# A minibinder against a peptidase inhibitor family I36 protein

The starting design is a 76-residue minibinder that lays its first and third helices against a peptidase inhibitor family I36 protein from the Bacillus cereus group.

Target: MFYNKNTNDYSNLNIRNNINTFYEHINGGGARFTIFSGDSSSFAGGGWGDNISSVTVAPHTLVILFEHRNFQGDFYKLINNGDDPHLFNLPRNWNDRTSSIATSRLK

Starting binder: MSYYERKAEELVKELIKLMEEGASVEEILKLIDKYAKSIPKEVIEGLRNIVEVALEEGVVDAEIFEKVFKRLKEYQ

Predicted starting complex, target first:
Amino acid sequence: MFYNKNTNDYSNLNIRNNINTFYEHINGGGARFTIFSGDSSSFAGGGWGDNISSVTVAPHTLVILFEHRNFQGDFYKLINNGDDPHLFNLPRNWNDRTSSIATSRLK
Amino acid sequence: MSYYERKAEELVKELIKLMEEGASVEEILKLIDKYAKSIPKEVIEGLRNIVEVALEEGVVDAEIFEKVFKRLKEYQ
């Protein structure tokens, strides 16, 4: 599979390899928004981010969740070193706390 | 979104890009210096946390971490 956005028409959502999806409910449920690996949001989902309960992290991607806007406050990291997207349910103490997000590609 | 929020988001995106690409310490410090007057000191703490996690997860080596972290503390 190619590392090119133009191949998304031939693939499951998982094949885009750089899409991180942030969900309202655990297990990928509810409303969602996306951030590409390497991108960030200083106000996650336009304020929607404090409803996040689960995240599908793209392959070879680090996601950092911040408690406050503009990358401030406590943070929680999600790491996917694998070749497939991985769904994480946030721990209860991080449910509904996210206000900004940074992501980075891993080797 | 406010002027300062846009600048913080721009800096974080560019910082991460340089770290992923294996940019030199000099390139990363130039980026930080360019934005230092445009961002609140509270955002600098976030950047320090990002660089710390980058070291933990192998995105940057110790040399880059030490010099970048030191420069970020100088702006507080």

Helix 1 runs from target Arg69 and Asn70, past Phe71 and the Asp39 to Ser42 loop, to Ser104 and Arg105. Helix 3 covers the target's hydrophobic strand residues Leu62, Ile64, Phe66 and Phe75 and pairs with its Lys77.

All structures and outcomes here are computed, and none is confirmed by experiment. Each variant is made from and compared with the reference, the best design so far.

## G46Y

Q: Binder Gly46, in helix 3, grazes target Phe66 and Phe71. What consequence does G46Y have for binding?

A: Predicted binding becomes much weaker. The binder cannot be placed reliably on the target, perhaps because the ring has no room.

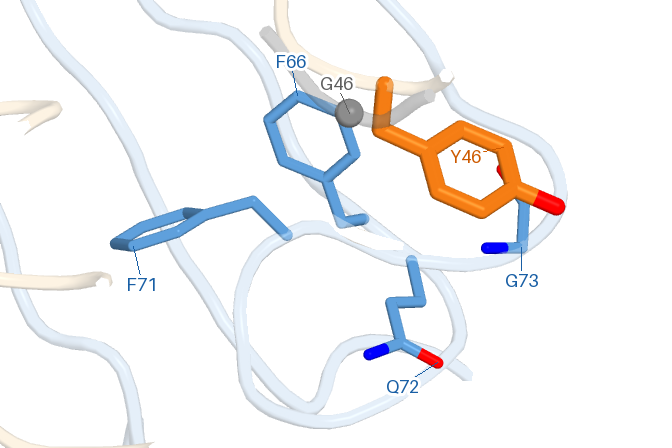
G46Y is shown with the old residue gray, the new one orange and target Phe66, Phe71, Gln72 and Gly73 blue. Dashes in these pictures mark polar contacts in a single prediction; the text follows the consensus of the predictions, so the two can differ.

## E45T

Q: Binder Glu45, in helix 3, has no consistent target contact. Suppose someone swaps in E45T. Is that an upgrade?

A: No, the prediction is more of a wash. Threonine finds no partner either, which probably explains the indifference.

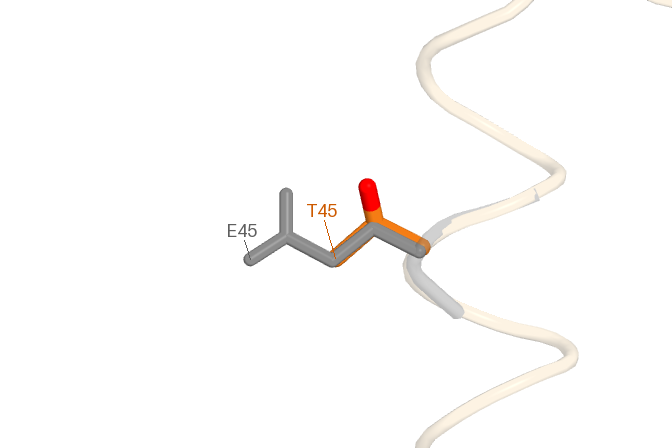
E45T is shown with no target residue close enough to draw.

## V12T

Q: Binder Val12, in helix 1, rests against target Phe71. Is V12T likely to make the binder stickier?

A: No, it is predicted to be less sticky. Threonine still meets Phe71, while binder Glu9 loses touch with target Ser40 and Ser41. A hydroxyl probably suits the aromatic neighbor less well than a methyl.

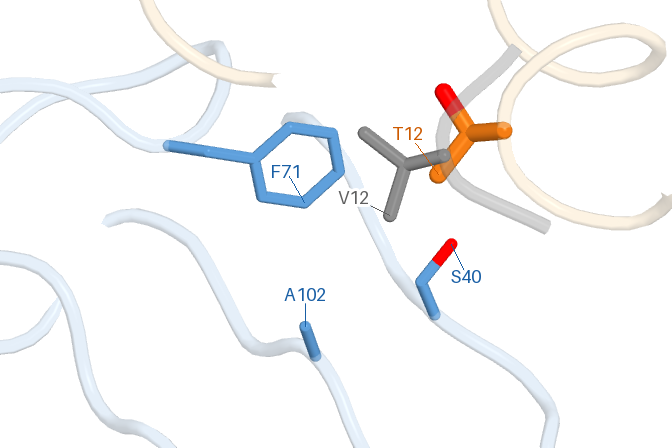
V12T appears with target Ser40, Phe71 and Ala102.

## E5I

Q: Binder Glu5, in helix 1, forms a salt bridge with target Arg69 and a hydrogen bond with Asn70. What does E5I do to binding?

A: Modelled binding becomes much weaker. Isoleucine only brushes target Ser42 and Asn70, and contacts gained elsewhere apparently cannot replace the polar pairing.

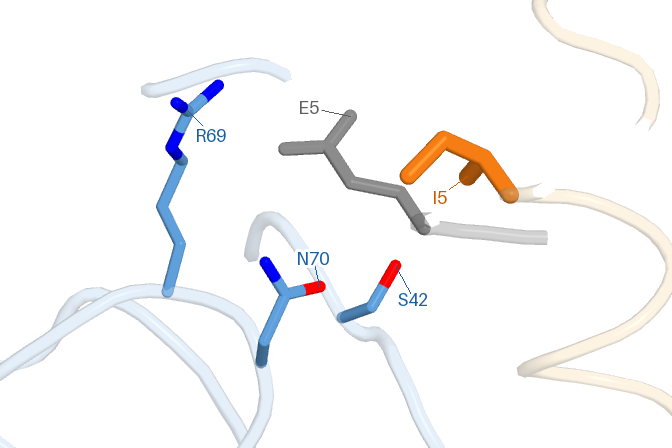
E5I appears with target Ser42, Arg69 and Asn70.

## N49K

Q: Binder Asn49, in helix 3, lies against target Phe75. Would swapping in N49K be an upgrade?

A: Yes, a large predicted upgrade, and this variant becomes the reference. Lysine contacts target Phe66 as well as Phe75 and hydrogen-bonds to the Gly73 backbone. Its length plausibly lets it cover the rings while its amine reaches a carbonyl.

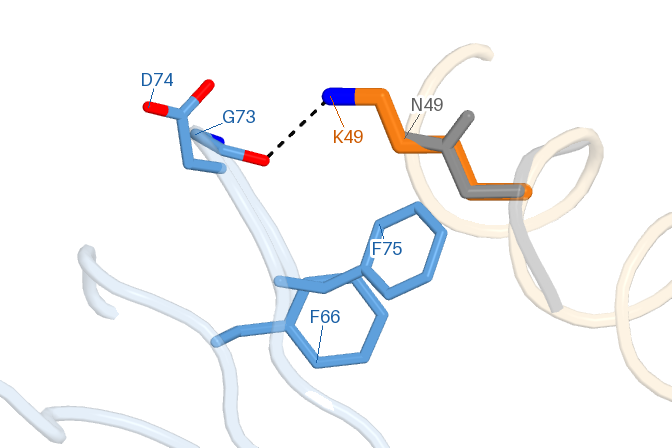
N49K appears with target Phe66, Gly73, Asp74 and Phe75.

## V59I

Q: Binder Val59, in a loop, skims target Ser104, Arg105 and Leu106. Is V59I likely to make the binder stickier?

A: No, predicted binding is about unchanged. Isoleucine settles against Leu106, but that contact seems to add little.

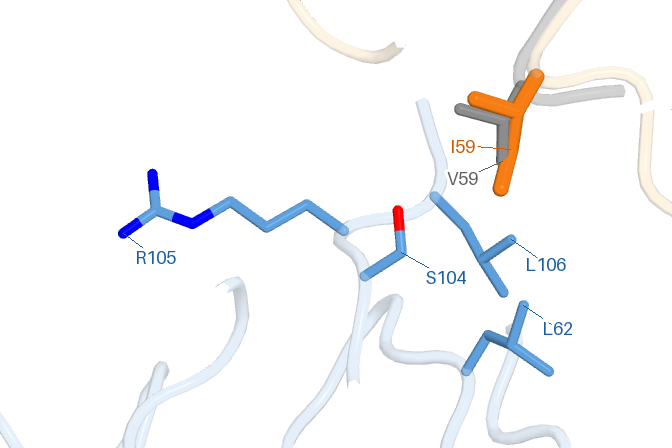
V59I appears with target Leu62, Ser104, Arg105 and Leu106.

## V12W

Q: Binder Val12 offers target Phe71 a small nonpolar side chain. What consequence does V12W have?

A: Predicted binding becomes weaker. Tryptophan leaves Phe71 for target Asp39 and Ser40 and hydrogen-bonds to the Thr103 backbone. Binder Lys13, Ile16 and Glu20 each lose an interaction, suggesting that the bulk unsettles helix 1.

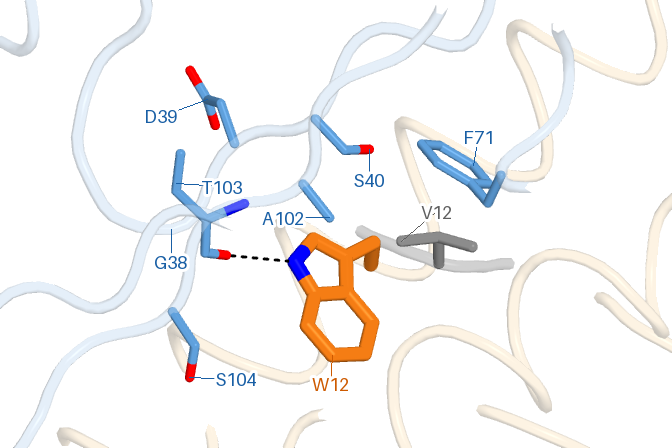
V12W appears with target residues including Asp39, Ser40, Phe71 and Thr103.

## E20D

Q: Binder Glu20, in helix 1, lies along target Arg105 and hydrogen-bonds to its backbone and to Ser104. Suppose E20D goes in. Is that an upgrade?

A: No, a large predicted downgrade. Aspartate keeps the hydrogen bonds but loses the packing against Arg105, so glutamate's extra length appears to matter.

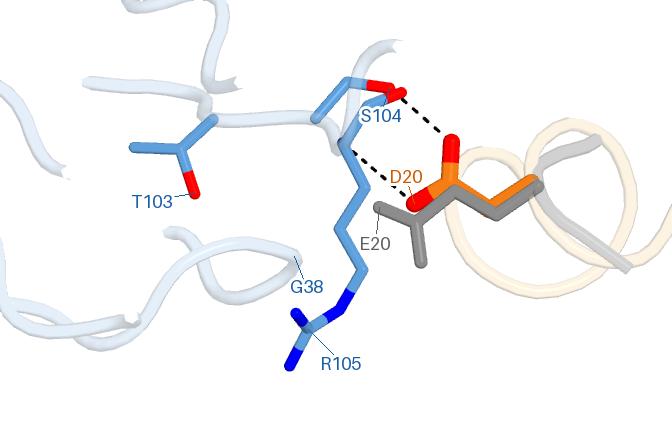
E20D appears with target Gly38, Thr103, Ser104 and Arg105.

## V59Y

Q: Binder Val59 is only lightly in touch with target Ser104 to Leu106. Is V59Y likely to make the binder stickier?

A: No, it is predicted to be far less sticky. Tyrosine hydrogen-bonds to target Ser104 and the Arg105 backbone, but binder Val53 and Glu57 come off target Leu62, and binder Ile16 off target Thr103. Fitting the ring may cost more than its bonds return.

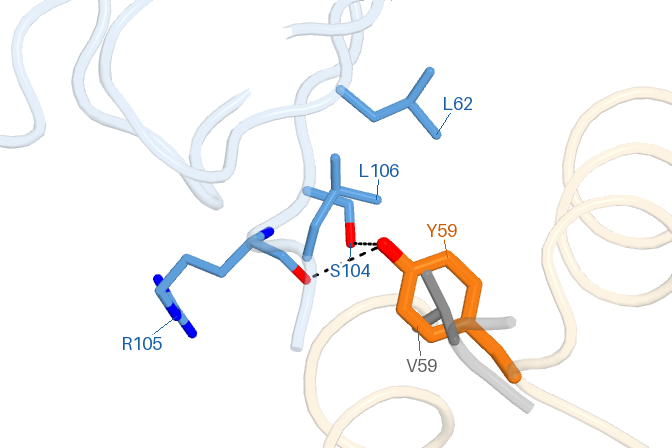
V59Y appears with target Leu62, Ser104, Arg105 and Leu106.

## K13G

Q: Binder Lys13, in helix 1, touches target Asp39 and forms a salt bridge with it. How does K13G affect binding?

A: Computed binding is essentially unchanged. Glycine gives up the bridge and merely grazes target Ser40, so this charge pair seems dispensable.

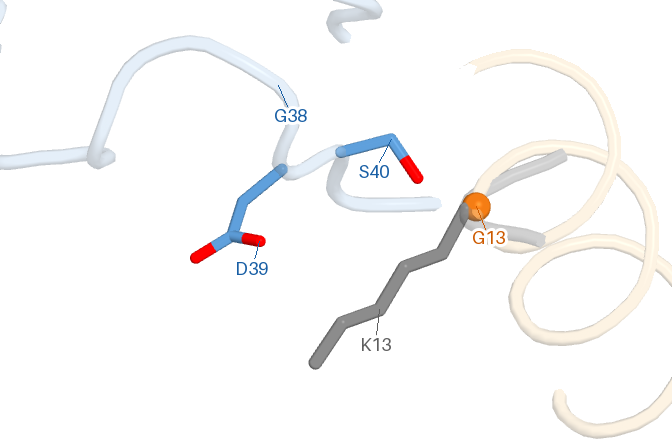
K13G appears with target Gly38, Asp39 and Ser40.

## E5R

Q: Binder Glu5 pairs with target Arg69 and Asn70. Would swapping in E5R be an upgrade?

A: No, a steep downgrade is predicted. Arginine still touches Asn70 but loses the hydrogen bond and brings positive charge near Arg69, probably turning attraction into repulsion.

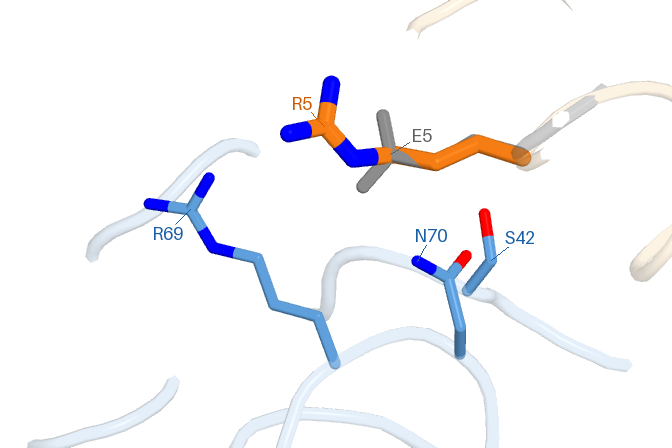
E5R appears with target Ser42, Arg69 and Asn70.

## E42T

Q: Binder Glu42, in helix 3, leans on target Gln72. Is E42T likely to make the binder stickier?

A: No, it is expected to bind about as well. Threonine hydrogen-bonds to Gln72 instead, apparently an even trade.

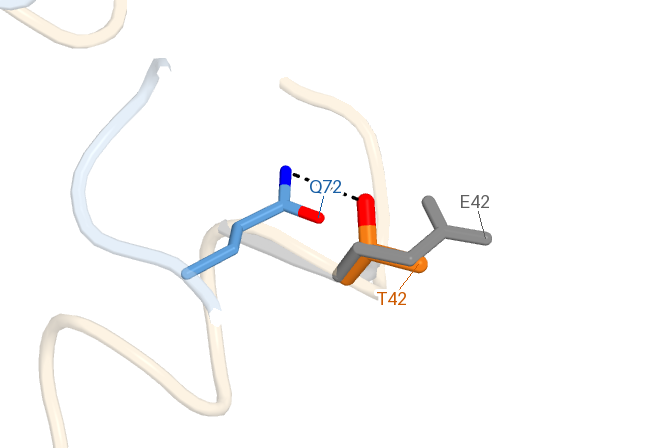
E42T appears with target Gln72.

## E56K

Q: Binder Glu56, in helix 3, forms a salt bridge with target Lys77. What consequence does E56K have?

A: Predicted binding becomes much weaker. The bridge gives way to neighboring positive charges, which likely repel.

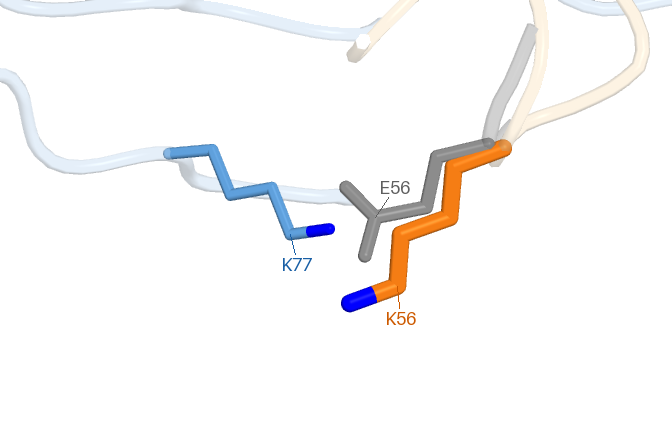
E56K appears with target Lys77.

## G46M

Q: Binder Gly46 sits just within reach of target Phe66 and Phe71. Suppose someone swaps in G46M. Is that an upgrade?

A: No, a large predicted downgrade, with no dependable placement of the binder. Flexible methionine fares like tyrosine, suggesting that space here is tight.

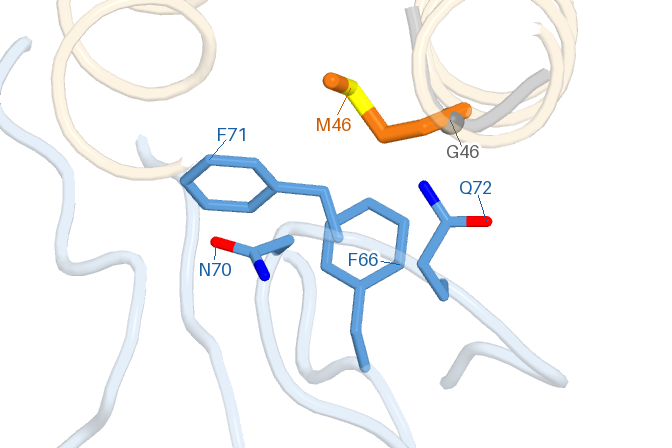
G46M appears with target Phe66, Asn70, Phe71 and Gln72.

## G22D

Q: Binder Gly22, in a loop, has no regular partner on the target. Is G22D likely to make the binder stickier?

A: Yes, it is predicted to be stickier, and this variant becomes the reference. Aspartate forms a salt bridge with target Lys107, which also gains hydrogen bonds to the binder backbone at Met19 and Val59. The new charge may help hold the target's end in place.

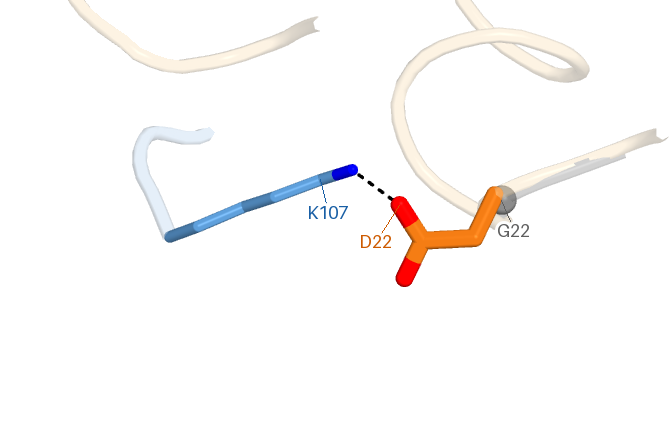
G22D appears with target Lys107.

## V53Y

Q: Binder Val53, in helix 3, nestles among target Leu62, Ile64 and Phe75. What does V53Y do to binding?

A: Modelled binding becomes much weaker. Tyrosine keeps Ile64 and Phe75 but trades Leu62 for target Lys77, and binder Lys49 loses its bond to target Gly73. The ring is probably too large for this patch.

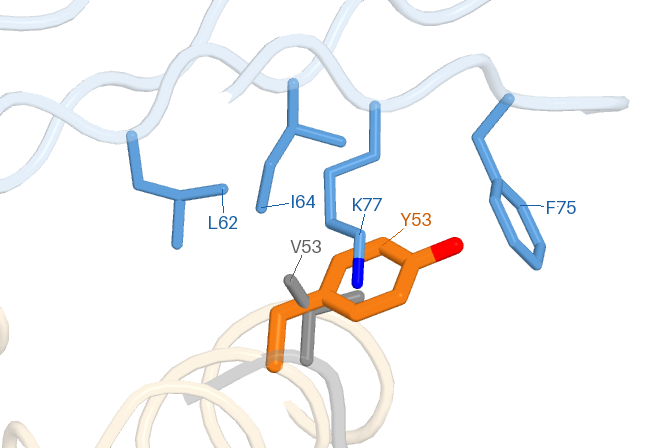
V53Y appears with target Leu62, Ile64, Phe75 and Lys77.

## The resulting design

The best design is N49K/G22D, which has a confidently modelled interface and is predicted to bind far better than the start.

Final binder: MSYYERKAEELVKELIKLMEEDASVEEILKLIDKYAKSIPKEVIEGLRKIVEVALEEGVVDAEIFEKVFKRLKEYQ

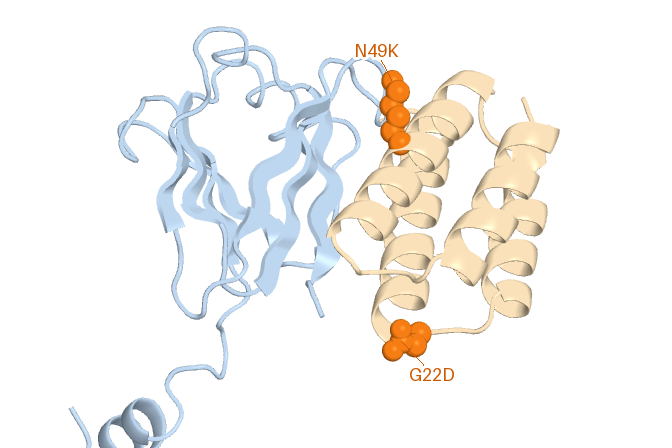
The whole complex shows the target in pale blue, the binder in pale orange and the N49K/G22D side chains as orange spheres.

## What this target wants

The predictions favor a hydrophobic center flanked by acids that meet the target's positive charges: binder Glu5 with target Arg69, Glu56 with Lys77, and Asp22 with Lys107. Binder position 20 favors glutamate, long enough to lie along target Arg105.

In the center, they favor compact, nonpolar valines at binder position 12, against target Phe71, and position 53, against target Leu62, Ile64 and Phe75. Binder position 49 suits lysine, which spans target Phe66 and Phe75 and reaches the Gly73 backbone. Glycine is the best residue tried at position 46.

They disfavor bulk at binder positions 12, 46 and 53, tyrosine at 59, threonine at 12, a shorter acid at 20, loss of the acid at 5, and positive charge at 5 or 56. The mutations tried at 13, 42 and 45, like isoleucine at 59, make little predicted difference.